Client: How does a binder grip a site of greasy strand side chains, bordered by a helix and partly charged loops? The target is V-type ATP synthase subunit F from Bacillota.

Target sequence: MHMKLITDNRELALGSRLSGIQTREVDEHTDLSEEWNMAVEDTDLGVLYLSKHVAEALQEEIDTFRAKHHRPIVVVLPEQKEN

Starting minibinder, 94 residues: SDAREKAEQAVERFVSFKRQRGRSVDEEAVERVLAVLEELAEVIERRFPDEPEVRRRFFGMFFIIFFLAADSEEGVGAVARVAEEMKEALERLQ

A model of the two together, with the target as the first chain:
């Protein structure tokens, strides 16, 4: 079983990789629906972590997925406030 | 117990990390989150009894989540909510 993170936060991406988690670092040019589809098609994926901005952009996909599937577990992470 | 030790280790990493960055630690918030982590650790140990690498990855992410929560507007409440959502989802997978 794997865990994956999709995030627009570079500090979080670095920390999660150090924790042994496969990480996709995304930006404003990234097709989030495509990243989502690739993640949920991975049958070995048990947990998918999403930073809050990514989850907001994928809210409809997440809600639809949770209604039909129970794996991977989708976890929305809290947003880090700025200085 | 093993669940308590894992939760305490996660909290110790969080406190150490914040102090290395010169930030203060809210002791009251730490206690609230420790209780949630103990519950989550017990669920993870029940769900993945023979997969110590999976359990370690969960606790690694909880260190990061604590760090994010300390800097979030929701604070420790966000960590507790995420942990509860994971607990419910893991129980549903059975």
């Amino acid at each position: 079983m794997h865990m994956k993170l999709i995030t627009d936060n570079r500090e979080l991406a670095l920390g999660s990789r150090l924790s042994g988690i496969q990480t996709r670092e995304v930006d404003e040019h990234t097709d989030l629906s495509e990243e989502w589809n690739m993640a949920v098609e991975d049958t070995d994926l048990g947990v998918l972590y999403l930073s809050k901005h990514v989850a907001e952009a994928l809210q409809e996909e997440i809600d639809t997925f949770r209604a039909k599937h129970h794996r991977p577990i989708v976890v929305v992470l809290p947003e880090q406030k700025e200085n | 117990s093993d669940a308590r030790e894992k939760a305490e280790q996660a909290v110790e990493r969080f406190v150490s990390f914040k102090r290395q960055r010169g930030r203060s630690v809210d002791e009251e918030a730490v206690e609230r989150v420790l209780a949630v982590l103990e519950e989550l650790a017990e669920v993870i140990e029940r769900r993945f009894p023979d997969e110590p690498e999976v359990r370690r990855r969960f606790f690694g992410m909880f260190f990061i989540i604590f760090f994010l929560a300390a800097d979030s507007e929701e604070g420790v409440g966000a960590v507790a909510r995420v942990a509860e959502e994971m607990k419910e989802a893991l129980e549903r997978l059975q």

Consultant: It has to cover the nonpolar surface while accommodating the polar rim. The starting binder does this mainly with its third and fourth helices. All structures and binding effects here come from computational prediction, not measurement.

Client: With that design as the baseline, would one anticipate weaker binding from Ile65Phe/Leu68Ile?

Consultant: No, comparable binding is anticipated, so the baseline stays. On helix 3, position 65 trades the target's Leu77 and Pro78 for a graze of Tyr49, while 68 keeps that pair but loses Leu12 and Gln80. The binder shifts and its Arg23 forms a salt bridge with target Glu11, which may help offset the losses.

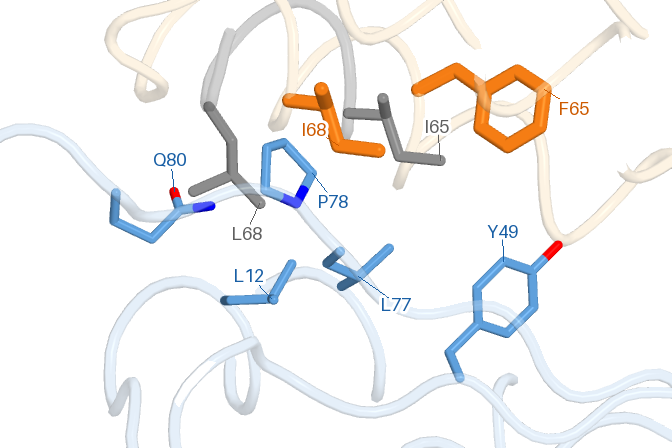
Leu68Ile and Ile65Phe near target Leu12, Tyr49, Leu77 and Pro78, with old side chains gray, new ones orange and target residues blue. Only one of the repeated predictions is pictured each time, with dashes for its possible hydrogen bonds; a bond that most other predictions lack is treated as absent in the text.

Client: Does Ile64Val/Leu93Met reduce binding?

Consultant: No, it increases predicted binding and becomes the baseline. The shorter Val64 only brushes the target's Leu12, Gly15 and Ser16, where isoleucine rested firmly. Met93, on helix 4, meets the same target residues as leucine, Arg71 and Ile73. Its flexible chain may fit better, but the contacts don't explain the gain.

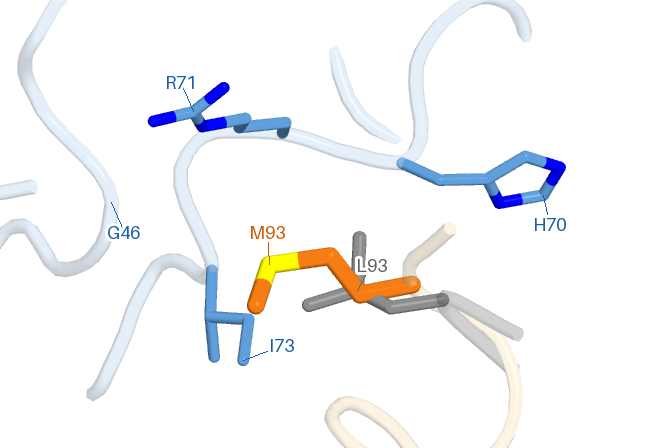
Leu93Met beside target His70, Arg71 and Ile73.

Client: What does Arg57Gln/Ala89Val do to binding?

Consultant: Decline, and a steep one in the prediction. Gln57 on helix 3 retains arginine's hydrogen bond to the target's Gly20 backbone. Val89 still meets target Ile73, but the binder's Leu90 loses that residue and its Met93 loses Arg71. Perhaps the branched valine props helix 4 away, though either substitution could be responsible.

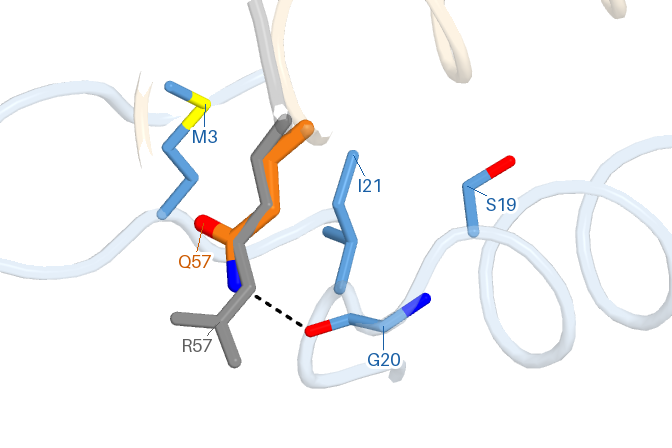
Arg57Gln near target Met3, Gly20 and Ile21.

Client: Is Val54Phe/Met86Phe tolerated without loss of affinity?

Consultant: No, predicted affinity drops. Both rings reach more of the target: Phe54 extends from Met1 to His2, Met3 and Val47, and Phe86 from Val75 to Val47, Tyr49 and Ile73. However, the binder's Arg57, Phe58 and Leu68 each lose a partner, suggesting that the added bulk displaces existing packing.

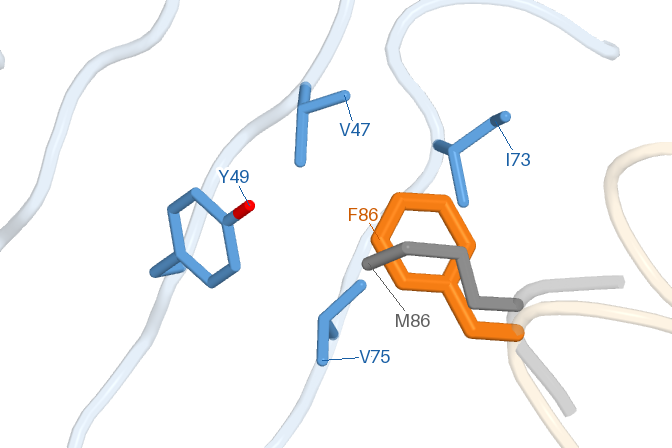
Met86Phe against target Val47, Tyr49, Ile73 and Val75.

Client: Is Val30Ile/Met61Phe bad news for binding?

Consultant: Yes, the prediction is worse. Position 30, on helix 2, has no lasting target contact either way. In the middle of helix 3, Phe61 keeps methionine's target partners Ser16, Ile21, Tyr49 and Leu77 and adds Leu12, but the binder's Leu68 loses Leu77. A rigid ring may fit less well between the target's helix and strands.

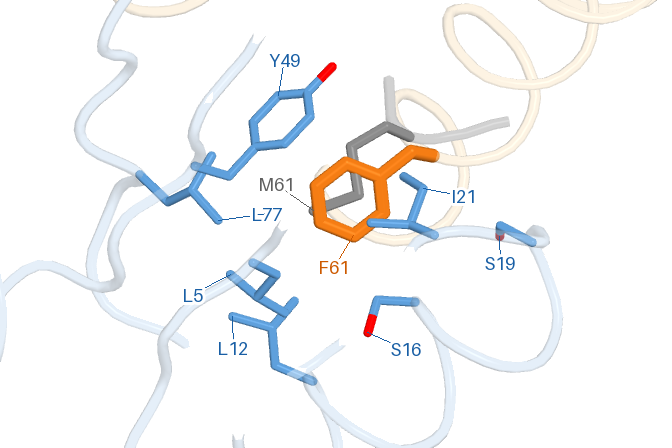
Met61Phe among target Leu12, Ser16, Ile21, Tyr49 and Leu77.

Client: Would one expect Phe58Trp/Leu68Phe to bind less well than the baseline?

Consultant: Yes, much weaker binding is expected. Trp58 reaches only what phenylalanine did, the target's Met3 and Val47. Phe68 gains target Glu11 but gives up Leu77 and Pro78, and the hydrogen bond from binder Arg57 disappears. Enlarging both side chains plausibly unsettles helix 3.

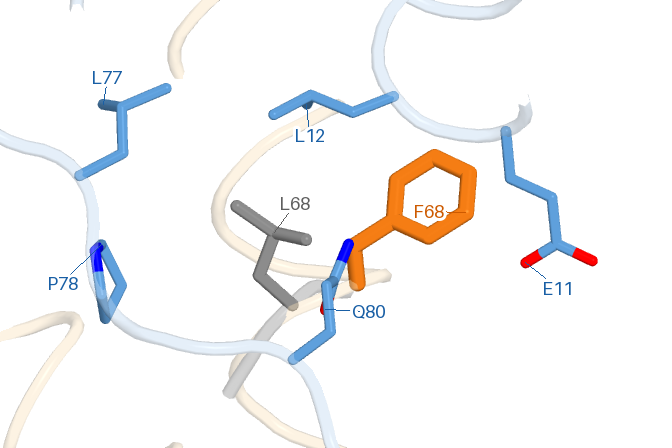
Leu68Phe near target Glu11, Leu12, Leu77, Pro78 and Gln80.

Client: Does Arg57Leu/Met61Ser weaken binding?

Consultant: Yes, it sharply reduces predicted binding. Leucine's side chain cannot hydrogen-bond to the target's Gly20 and lies along Met1, His2 and Met3. Ser61 bonds to target Tyr49 but abandons Ser16, Ile21 and Leu77, and the binder shifts position. A small polar group is probably poor compensation for methionine's nonpolar bulk.

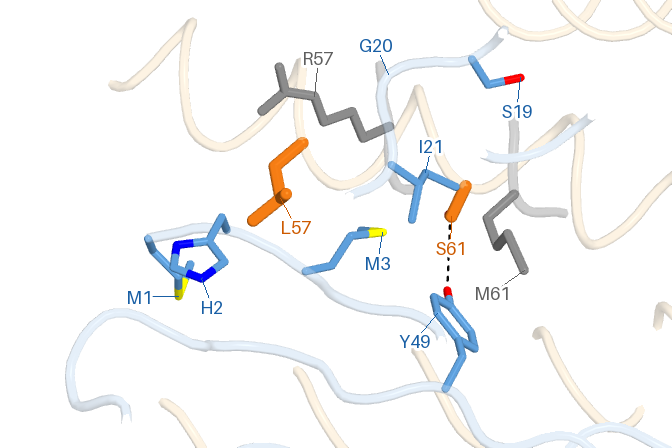
Arg57Leu and Met61Ser near target Met3, Gly20, Ile21 and Tyr49.

Client: What is the verdict on Gln20Arg/Ala89Gly?

Consultant: Improvement, as predicted, making this the new baseline. Position 20, on helix 1, makes no stable target contact before or after. Gly89 only skims the target's Ile73, which alanine leaned on, and binder Phe58 gains target Met1. Glycine usually costs helix stability, but removing the methyl may ease the fit. Arg20 could also contribute indirectly.

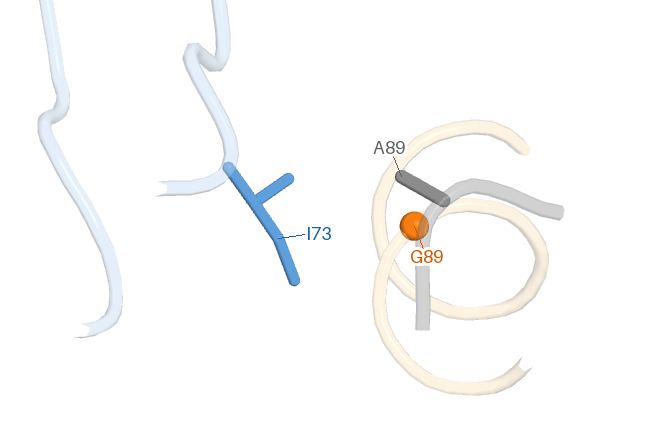
Ala89Gly opposite target Ile73.

Client: Can the binder take Arg57Thr/Glu85Gln without losing affinity?

Consultant: No, modelled affinity falls. Gln85 on helix 4 turns glutamate's glancing contacts into packing against target Val75 and a hydrogen bond to the Val76 backbone. The short Thr57 keeps target Met3 and adds Ile21 but loses the bond to Gly20. That loss may matter, although the earlier Gln57 variant fared badly with the bond intact.

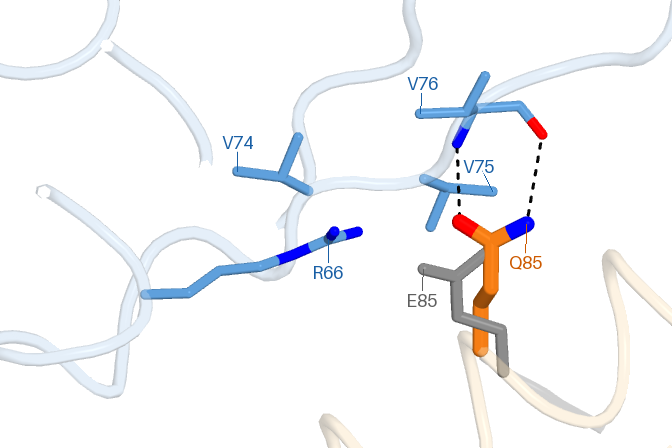
Glu85Gln beside target Arg66, Val74, Val75 and Val76.

Client: Does Ile65Ala/Val82Leu spell trouble for binding?

Consultant: Yes, the computed binding is weaker. Both original side chains cover the target's Leu77 and Pro78. Ala65 scarcely reaches them, and Leu82, on helix 4, exchanges Pro78 for Val75. Together they seem to leave this nonpolar patch less well covered.

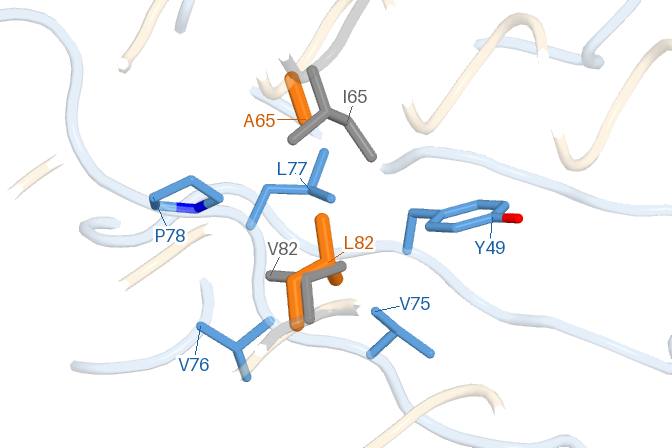
Val82Leu and Ile65Ala around target Val75, Leu77 and Pro78.

Client: Should one anticipate poorer binding from Asp26Ser/Ala69Phe?

Consultant: No, one would anticipate better binding, and this step becomes the baseline. Loop position 26 has no persistent target contact with either residue. On helix 3, alanine merely grazes the target's Pro78 and Gln80, whereas Phe69 lies against both and Glu79. Rings stack well on proline, so filling this space is the likelier cause, though it is not tested alone.

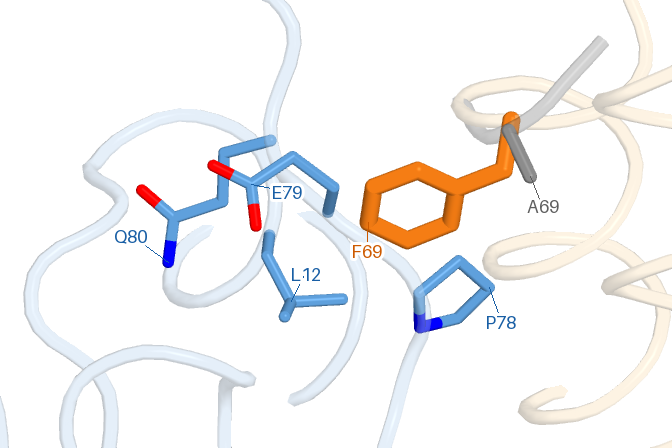
Ala69Phe beside target Pro78, Glu79 and Gln80.

Client: Does Val54Tyr/Met61Arg lower binding?

Consultant: Yes, predicted binding falls drastically. In the baseline, Val54 touches the target's Met1, and Met61 nestles among Leu5, Ser16, Ile21 and Tyr49. The variant has no reliable modelled placement, so its contacts are unknown. Burying a charge in that largely nonpolar pocket would be costly, and tyrosine may add crowding.

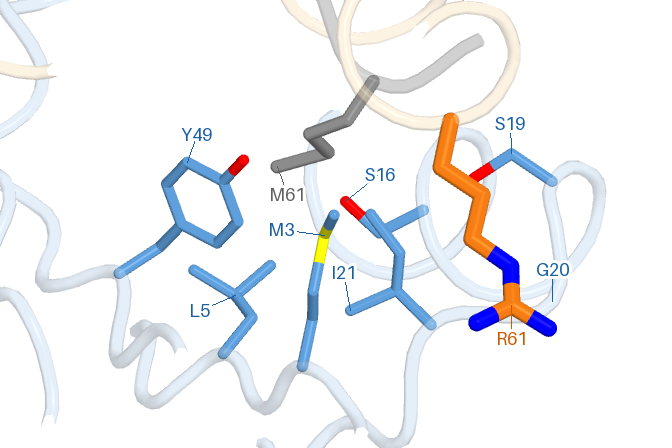
Met61Arg with target Leu5, Ser16, Ile21 and Tyr49.

Client: How would you sum up Glu38Leu/Met61Phe?

Consultant: Decline, according to the prediction. Position 38, on helix 2, has no regular target partner in either form. Phe61 gains the target's Leu12 and Leu77 but loses Leu5, while binder Ile65 loses Tyr49. Phe61 has now accompanied a loss with two different noncontacting substitutions, which points to the ring as the problem.

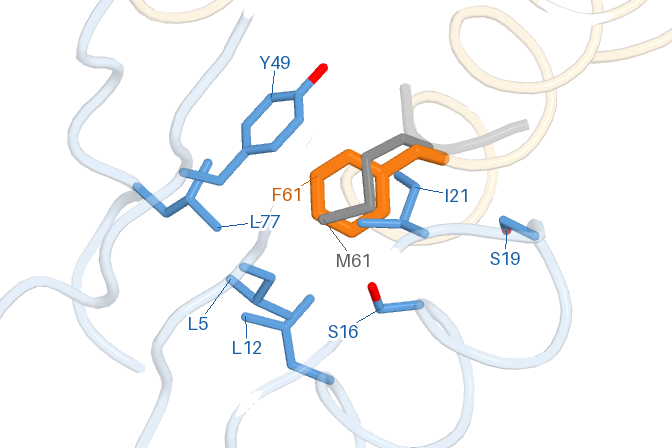
Met61Phe surrounded by target Leu5, Leu12, Ile21, Tyr49 and Leu77.

Client: Does affinity hold with Ile65Met/Met86Ala?

Consultant: No, some predicted affinity is lost. Met65 keeps the target's Leu77 but lets go of Tyr49. Ala86 also loses Tyr49 and makes only faint contact with Val75, which methionine covered. Withdrawing both side chains from the tyrosine may leave a gap over the target's strands.

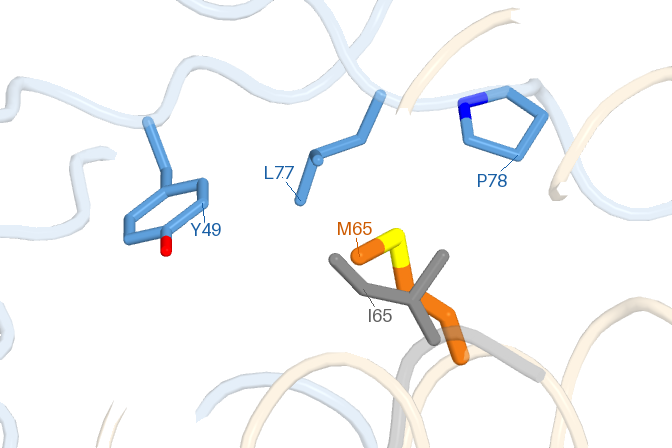
Ile65Met near target Tyr49, Leu77 and Pro78.

Client: Is Asp71Pro/Val82Met unwelcome news for binding?

Consultant: Yes, very much so in the prediction. The binder's loop residue Asp71 lightly touches target Lys81, and proline has no consistent contact. Met82 leaves the target's Leu77 and Pro78 for Val75. As with leucine, a longer chain at 82 slips off Pro78, though Pro71 could also strain the binder's loop.

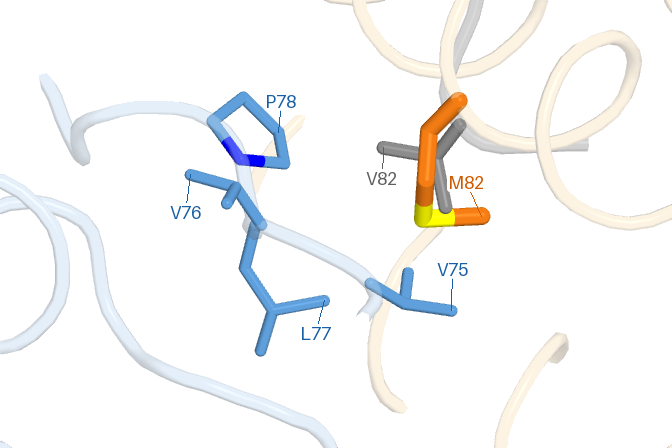
Val82Met near target Val75, Leu77 and Pro78.

Client: Would you expect Phe48Ile/Met93Leu to bind less well than the baseline?

Consultant: Yes, weaker binding is expected. Loop residue 48 still meets the target's Met1, and 93 still meets Arg71 and Ile73. Elsewhere, binder Ile65 loses target Tyr49, while binder Glu85 and Arg92 gain contacts, so no clear cause emerges. The result fits a preference for Met93, but Ile48 could equally account for it.

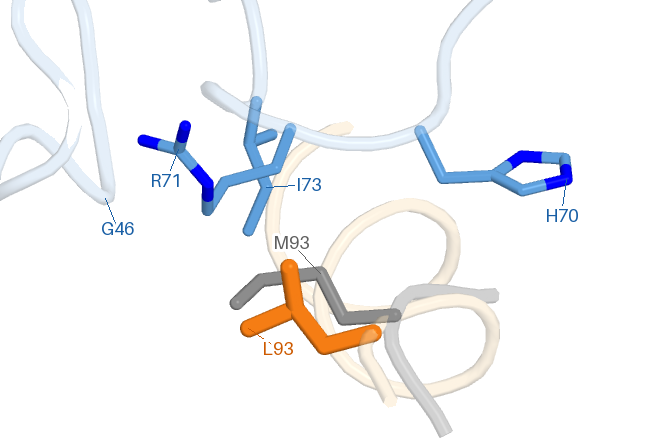
Met93Leu beside target His70, Arg71 and Ile73.

Client: Which design is best overall?

Consultant: The one carrying Gln20Arg/Asp26Ser/Ile64Val/Ala69Phe/Ala89Gly/Leu93Met. It is predicted to bind far better than the start, with a confidently modelled interface.

Final sequence: SDAREKAEQAVERFVSFKRRRGRSVSEEAVERVLAVLEELAEVIERRFPDEPEVRRRFFGMFFVIFFLFADSEEGVGAVARVAEEMKEGLERMQ

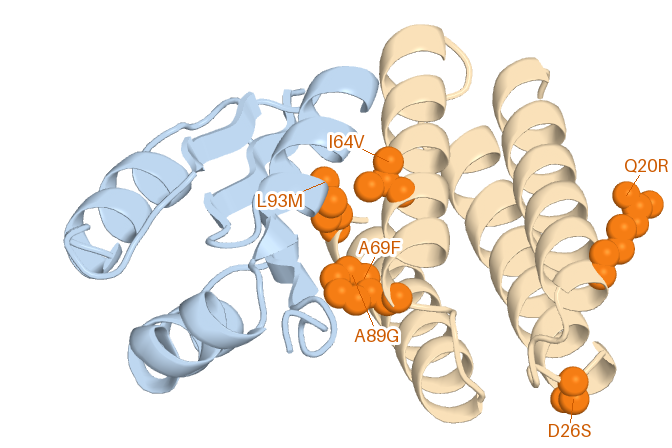
The whole final complex, with the target pale blue, the binder pale orange and side chains that differ from the start as orange spheres.

Client: What does this target want from a binder?

Consultant: The predictions favor a closely fitted, mostly nonpolar face on helices 3 and 4, with the caveat that every substitution comes paired. At its center, they favor flexible methionines at 61 and 86 and isoleucine at 65 around the target's Tyr49. Compact Val82 and aromatic Phe69 cover target Pro78, with aliphatic Leu68 against Leu12 and a small Val64 over Gly15.

The binder's Phe48, Val54 and Phe58 gather around target Met1, and its long, polar Arg57 bonds to the Gly20 backbone. Opposite target Ile73, the favored arrangement is minimal bulk at 89 beside Leu90 and Met93.

The predictions argue against a ring, a charge or a small polar residue at 61, longer chains at 82, and replacing Arg57. They also disfavor the pairs that bring larger rings to 54, 58 and 86 or trim 65 or 86 to alanine. Added bulk looks most useful where it fills open space without displacing its neighbors.